# A nanobody against large ribosomal subunit protein uL22

The target is bacterial large ribosomal subunit protein uL22: MAEIKAILRYFRMSPRKVRMVAKMIKGLPVKRAEKELLFRNKKAAKALLKLLKSAVNNAVNKGLAEDELVVKNVLVNKGPVYKRYYPKAQGRVGLINRQTSHIEIILENKK

The starting nanobody, numbered sequentially along its chain, is: QVQLQESGGGLVQAGGSLRLSCAASGTPISKVEGGWYRQAPGKERELVASIESDGSTKYADSVKGRFTISRDNAKNTVYLQMNSLKPEDTAVYYCAVEIKVPSDPNIAIMYWGQGTQVTVSS

Predicted starting complex, target first:
Amino acid sequence: MAEIKAILRYFRMSPRKVRMVAKMIKGLPVKRAEKELLFRNKKAAKALLKLLKSAVNNAVNKGLAEDELVVKNVLVNKGPVYKRYYPKAQGRVGLINRQTSHIEIILENKK
Amino acid sequence: QVQLQESGGGLVQAGGSLRLSCAASGTPISKVEGGWYRQAPGKERELVASIESDGSTKYADSVKGRFTISRDNAKNTVYLQMNSLKPEDTAVYYCAVEIKVPSDPNIAIMYWGQGTQVTVSS
Repeated sequence: MAEIKAILRYFRMSPRKVRMVAKMIKGLPVKRAEKELLFRNKKAAKALLKLLKSAVNNAVNKGLAEDELVVKNVLVNKGPVYKRYYPKAQGRVGLINRQTSHIEIILENKK
Repeated sequence: QVQLQESGGGLVQAGGSLRLSCAASGTPISKVEGGWYRQAPGKERELVASIESDGSTKYADSVKGRFTISRDNAKNTVYLQMNSLKPEDTAVYYCAVEIKVPSDPNIAIMYWGQGTQVTVSS
């Protein structure tokens, strides 16, 4: 099986927010996916672009042509919840739950 | 260059055992997360077992108690011992390693072997 997979772990954003951006690139040729992510003004788009470029670089290093690559799938799984406490007035503390995501980009060669 | 070579697959009767081997080159397996995946016809590839660089292991619920992942760092080889095999274990088994990208330790590239067929007859 000649699939290229790159994985980003512990990304500081909820899976729901990441999936909204991930949908945009599933099934696209990688050059088009890069453009969609580059021009999308979202933090998740920047992270997905970096991950996509890492997968493309690995595929090219293995001798695959970039213009023949497509985004087969983008999988977004829930990661650990990061709890952060902050000081409040009169010695109290507040709680922030920071969700994380594990993101996988899978490329395939259409030829 | 990272290369993975699986061996040990074959045909076995239900209740039998097989040991899969994955000889790695181009990376020390002691420093990476290694794993075994399987793909039955018409199904998605699924994780069977993984072993992290610190030696901690994870197993799919369907194989717990029957399969054991291990490694031999001196031989740079990852093993999957499969006991009490069932027909539903029939699949192509793939060895894989995750190697972190030097520029960002939260990004990893998955490297795969070519796979070895395991067929469990009833």

All structures and binding effects here come from computation rather than measurement.

## CDR3 along the target's strand and helix

The first design substitutes A to E at position 108 of the binder, where alanine makes a backbone hydrogen bond with target I7. It is predicted to bind worse, and A108 stays. No reliable binding mode emerges, so contacts cannot explain the loss.

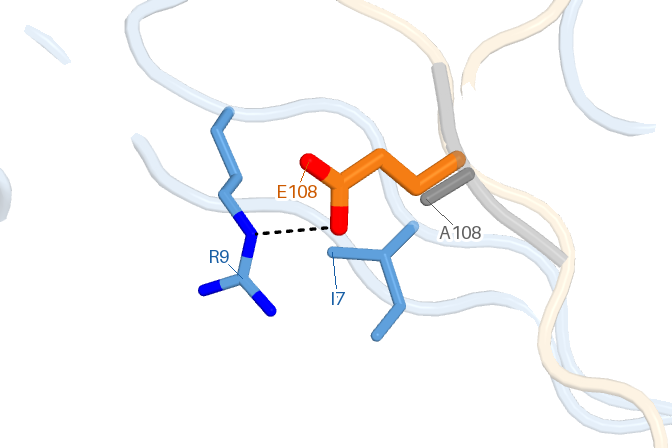
A to E at position 108 beside target I7 and R9, with the old side chain gray, the new one orange and target residues blue. Throughout, dashed lines are the polar contacts of just the one model drawn; only those that persist from model to model count as bonds in the text.

Next comes Y to E at position 111, where tyrosine hydrogen-bonds to target N58 and rests against K62. This design is a far better predicted binder and becomes the best design so far. E111 forms a salt bridge with target K62, a charge pairing that probably drives the gain. Elsewhere, binder E33 gains a salt bridge with target R9, and binder W112 packs against target E3 and hydrogen-bonds to its backbone.

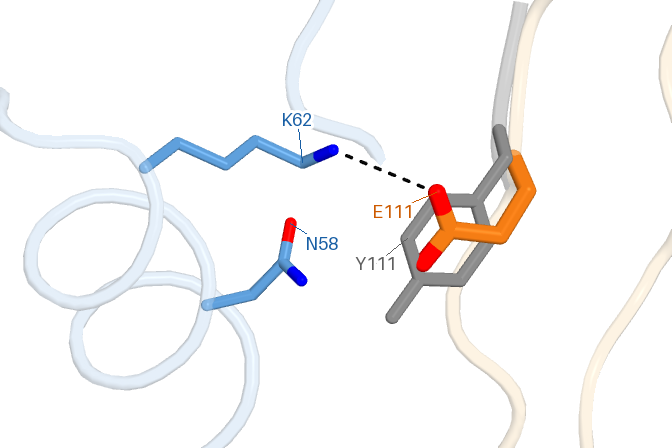
Y to E at position 111, with target N58 and K62.

## CDR1 and CDR3 around target R9

The substitution E to I at position 33 replaces the CDR1 glutamate that pairs with target R9. The design is predicted to bind more tightly, and I33 is carried forward. Isoleucine only grazes R9, so the contacts do not explain the gain. Perhaps the bridge is dispensable because binder E98 already pairs with that arginine.

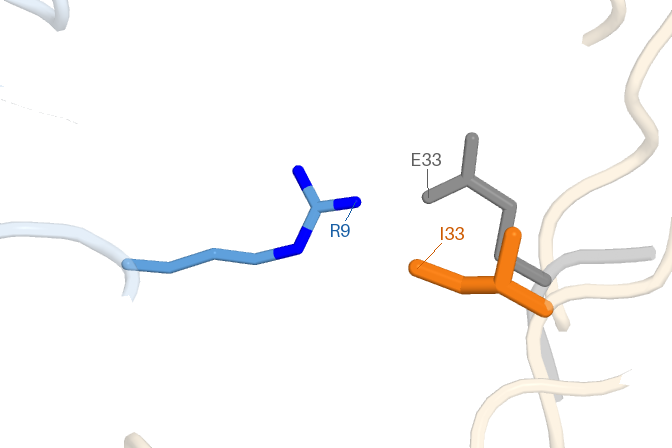
E to I at position 33, with target R9.

One design combines N to F at position 106 with M to R at position 110. The old residues make backbone hydrogen bonds with target R9 and K5, respectively, and M110 also lies against K5. Predicted binding is far weaker, and neither substitution is kept. Both backbone bonds survive, F106 meets target Y10, and R110 contacts target K5 and I7 and forms a salt bridge with target E104. However, R110 sits near the positive K5 and R9, and binder E44 loses its salt bridge with target K72. Repulsion is plausible, but the two substitutions cannot be judged separately.

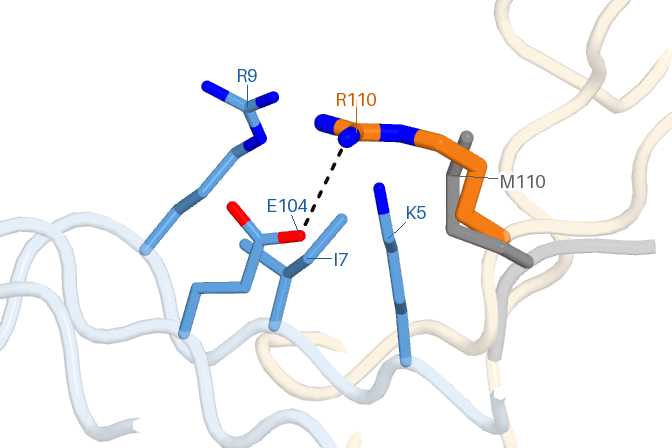
M to R at position 110, with target K5, I7, R9 and E104.

## The contacts with target I7, K50 and R9

Another design makes A to S at position 108, whose backbone pairs with target I7. It is predicted to bind about equally well, so the best design so far keeps alanine. Serine preserves the hydrogen bond and adds no contact, suggesting that a small hydroxyl is simply tolerated.

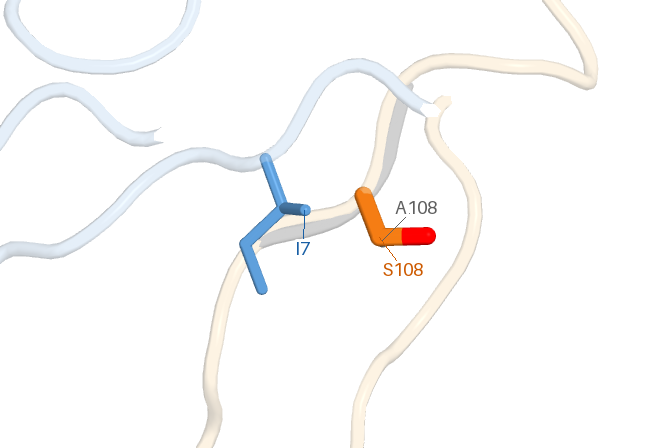
A to S at position 108, with target I7.

D to S at position 104 replaces an aspartate that leans on target K50 and forms a salt bridge with it. Predicted binding hardly changes, and D104 stays. Serine barely reaches K50. The bridge may be worth little, as is common when water competes for surface charges.

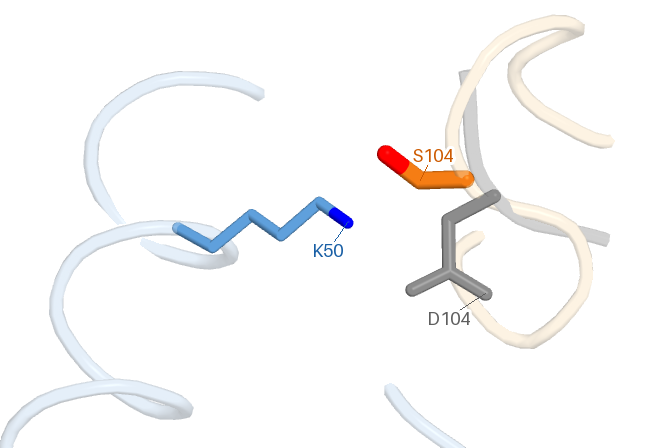
D to S at position 104, with target K50.

With A to P at position 108, the backbone partner of target I7 changes again. The design is a far poorer predicted binder and is dropped. It has no dependable modelled complex. Proline lacks an amide hydrogen and restricts the backbone, so it probably disrupts pairing with the target strand.

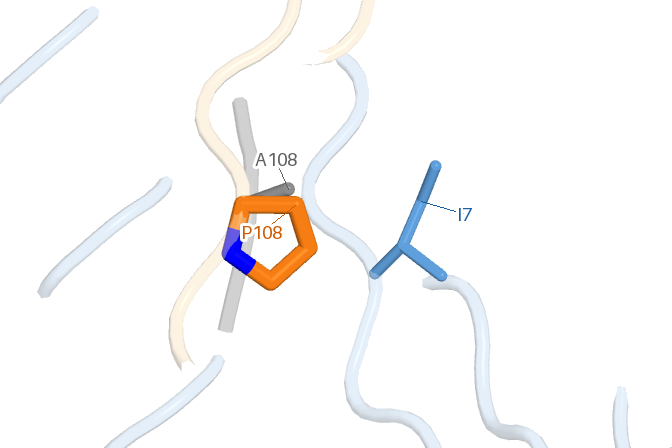
A to P at position 108, laid onto the earlier design's pose beside target I7.

The next design pairs I to R at position 33 with A to S at position 108. I33 only brushes target R9, while A108 bonds to the backbone of target I7. The pair is predicted to bind better, and both substitutions enter the best design so far. S108 keeps the backbone bond, and R33 packs against R9 despite their like charges. Because serine alone makes little difference, arginine likely supplies the gain, perhaps by stacking its flat guanidinium group against that of R9.

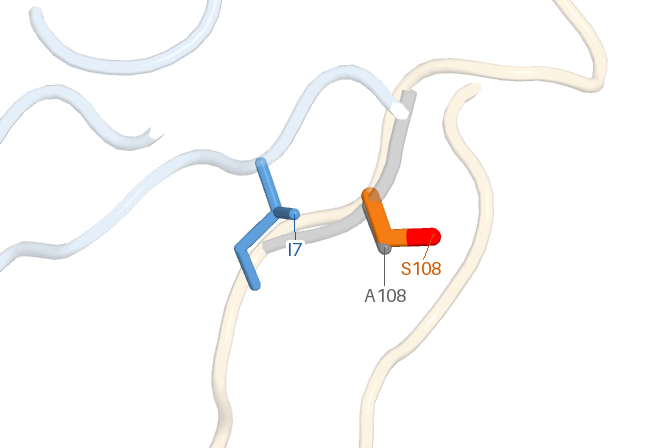
A to S at position 108, beside target I7.

## The CDR3 segment from 106 to 109

I to F at position 109 alters a side chain nestled against A6 on the target's strand and S54 and N58 on its helix. This design is predicted to bind more weakly and is set aside. Phenylalanine touches the same residues, so the contacts reveal no cause, though its rigid ring may fit less comfortably.

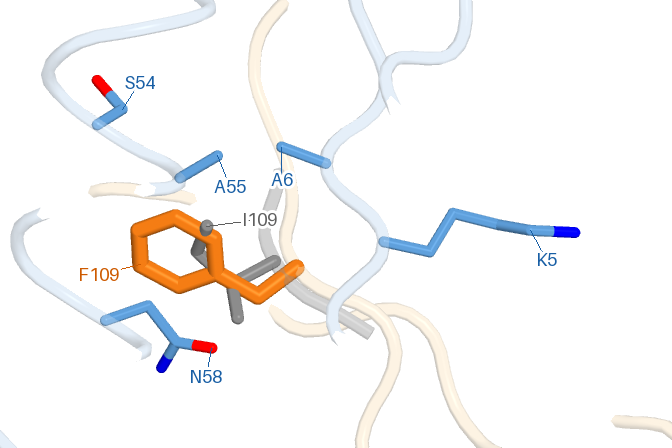
I to F at position 109, with target A6, S54 and N58.

S to G at position 108 removes the side chain from the residue paired with target I7. Predicted binding is about the same, and serine remains. Glycine makes the same backbone bond, which suggests that the main chain does the work here.

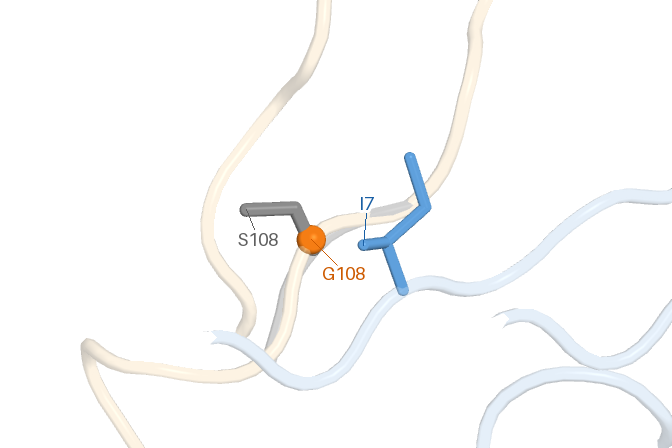
S to G at position 108, with target I7.

N to Y at position 106 comes together with S to H at position 108, at residues whose backbones bond to target R9 and I7, respectively. The result is a poorer predicted binder and is not kept. Both bonds persist, and Y106 adds packing against target Y10. Either larger side chain could be responsible, but neither design with an aromatic residue at 106 comes out ahead.

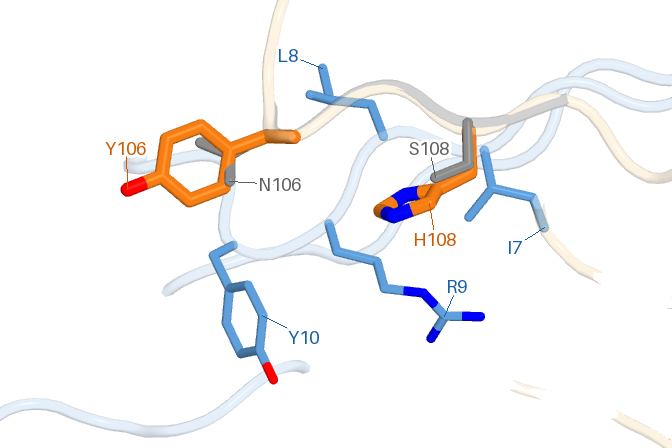
N to Y at position 106 and S to H at position 108, with target I7, L8, R9 and Y10.

I to E at position 107 changes a residue that sits against target L8, K50 and L51. The design is predicted to bind far worse, so I107 stays. No convincing complex is found. Although K50 offers a positive charge, placing a carboxylate against the leucines probably costs more than it returns.

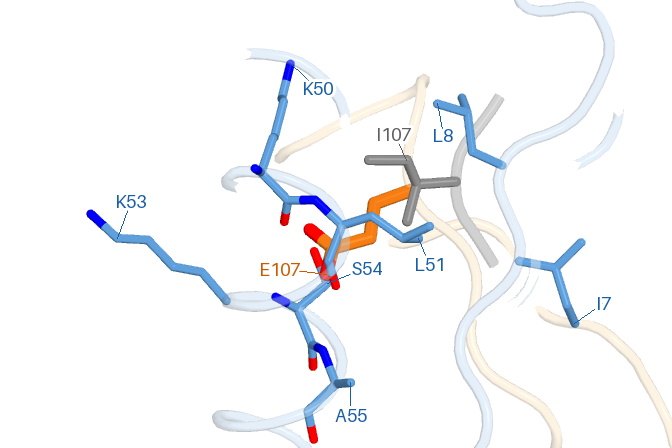
I to E at position 107, laid onto the earlier design's pose near target L8, K50 and L51.

Another design joins I to G at position 107 with S to I at position 108. The old residues provide that same packing and the backbone bond to target I7. Predicted binding is much weaker, and both substitutions are discarded. The binder cannot be placed with confidence. Loss of the hydrophobic side chain at 107 is a likely cause, although bulk at 108 may contribute.

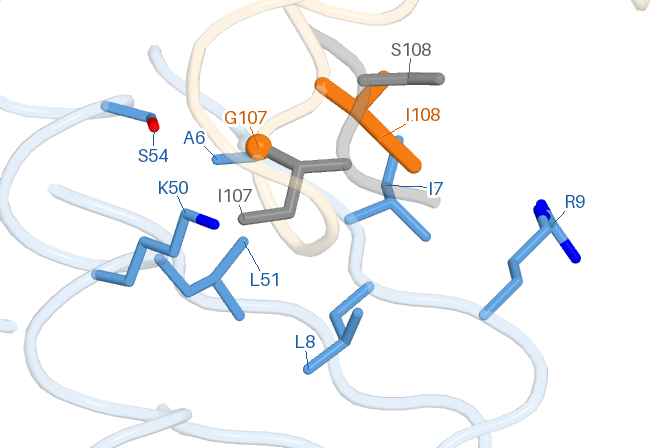
I to G at position 107 and S to I at position 108, laid onto the earlier design's pose near target I7, L8, K50 and L51.

I to T at position 109 revisits the contact with target A6, S54 and N58. The design is a comparable predicted binder, and isoleucine is retained. Threonine keeps only the N58 contact. Gains elsewhere may compensate: binder R45 meets target E3, the backbone of binder M110 hydrogen-bonds to target K62, and binder E111 hydrogen-bonds to target N58.

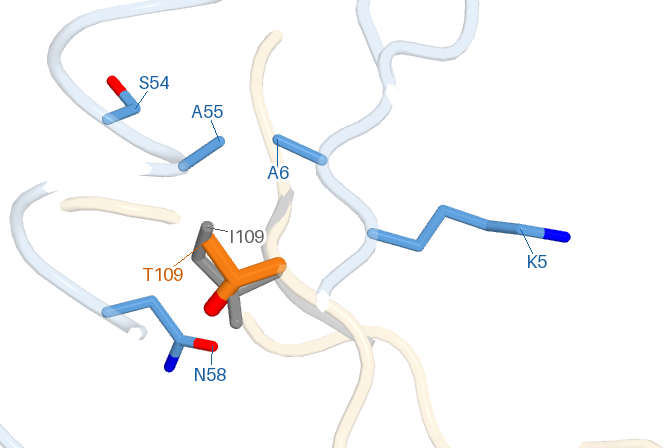
I to T at position 109, with target A6, S54 and N58.

S to Q at position 108 lengthens the residue bonded to the backbone of target I7. This design is predicted to bind worse and is left behind. The bond remains, so the contacts give no explanation. Since alanine, serine and glycine behave alike while glutamate and glutamine fare worse, size may be the constraint.

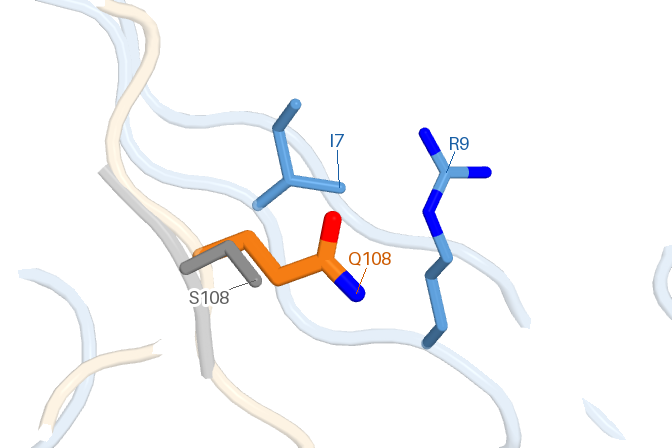
S to Q at position 108, with target I7 and R9.

I to L at position 109 moves the branch point of the side chain touching target A6, S54 and N58. Predicted binding is essentially unchanged, and I109 stays. Leucine reaches the same partners, so an aliphatic group of this size seems to fit in either shape.

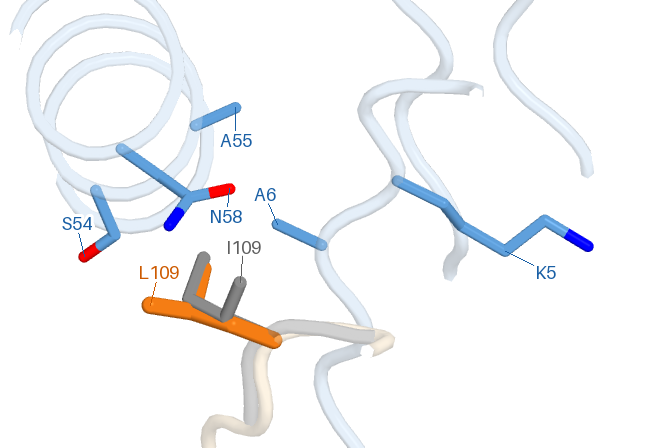
I to L at position 109, with target A6, S54 and N58.

## Charged residues facing target R9 and K62

E to W at position 98 is combined with S to G at position 108. Binder E98 lies against target I7 and forms a salt bridge with R9, while S108 pairs with the I7 backbone. The design is a much poorer predicted binder and is dropped. No trustworthy arrangement of the chains emerges. Glycine alone is tolerated, which points to tryptophan, probably through the lost charge pair, its bulk, or both.

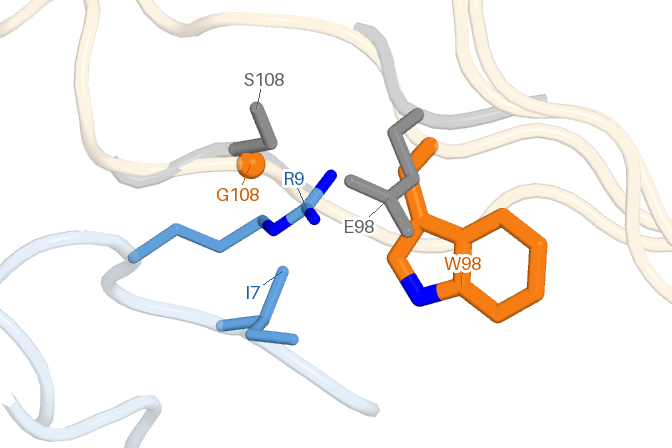
S to G at position 108 and E to W at position 98, with target I7 and R9.

R to E at position 33 restores the starting residue in place of the arginine resting on target R9. The design is predicted to bind more weakly, so R33 remains. This time glutamate makes no lasting target contact. Together with the earlier gain from isoleucine, this suggests that an acid here contributes little, despite the opposite charge nearby.

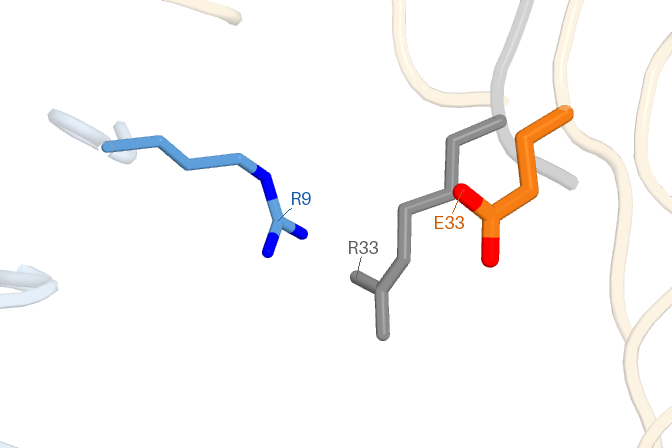
R to E at position 33, with target R9.

E to R at position 111 reverses the charge of the residue bridging to target K62. Predicted binding is worse, and E111 is kept. Arginine places a positive charge near K62, and binder I109 loses contact with target A6 and S54. Repulsion probably loosens the neighbouring part of the loop.

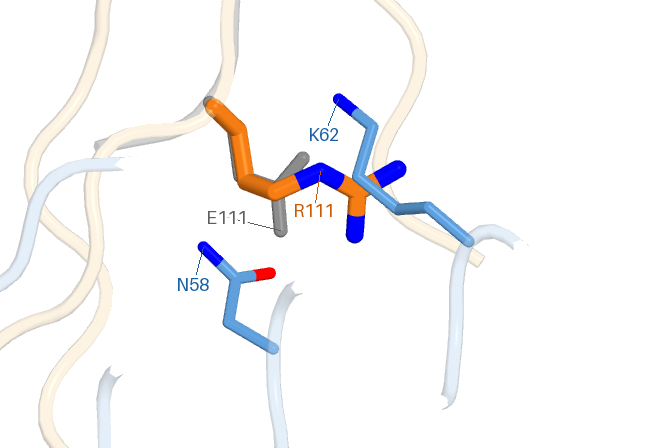
E to R at position 111, with target N58 and K62.

## The interface as a whole

The best design overall is: QVQLQESGGGLVQAGGSLRLSCAASGTPISKVRGGWYRQAPGKERELVASIESDGSTKYADSVKGRFTISRDNAKNTVYLQMNSLKPEDTAVYYCAVEIKVPSDPNISIMEWGQGTQVTVSS

It carries E to R at position 33, A to S at position 108 and Y to E at position 111. It is predicted to bind far better than the starting nanobody, with a confidently modelled interface.

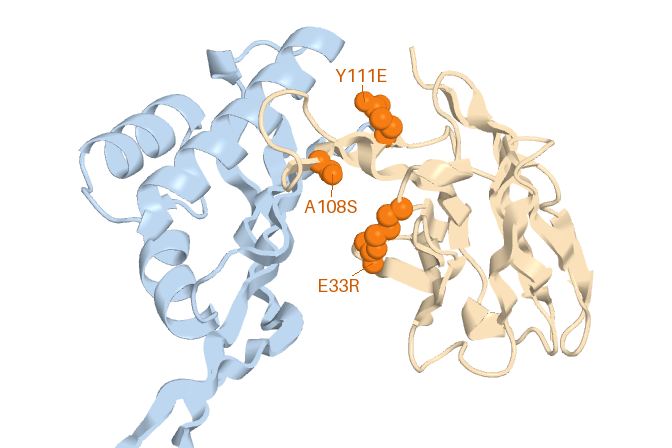
The final complex, with the target pale blue, the binder pale orange and side chains that differ from the start as orange spheres.

The predictions favor a CDR3 whose backbone at 106, 108 and 110 pairs with target R9, I7 and K5. Between those positions, they favor hydrophobic isoleucine at 107 and a medium-sized residue at 109, where isoleucine, leucine and threonine all serve. Position 108 does best when small. Glutamate is favored at 111, facing target K62, and probably at 98, facing target R9. Charge matching is not the whole story, however: arginine appears best at 33, beside R9, and the salt bridge from binder D104 is dispensable.

The predictions disfavor proline or long side chains at 108, glutamate at 107 or 33, phenylalanine at 109 and arginine at 111. Tryptophan at 98, aromatic residues at 106, glycine at 107 and arginine at 110 also warrant caution, though they appear only in paired substitutions.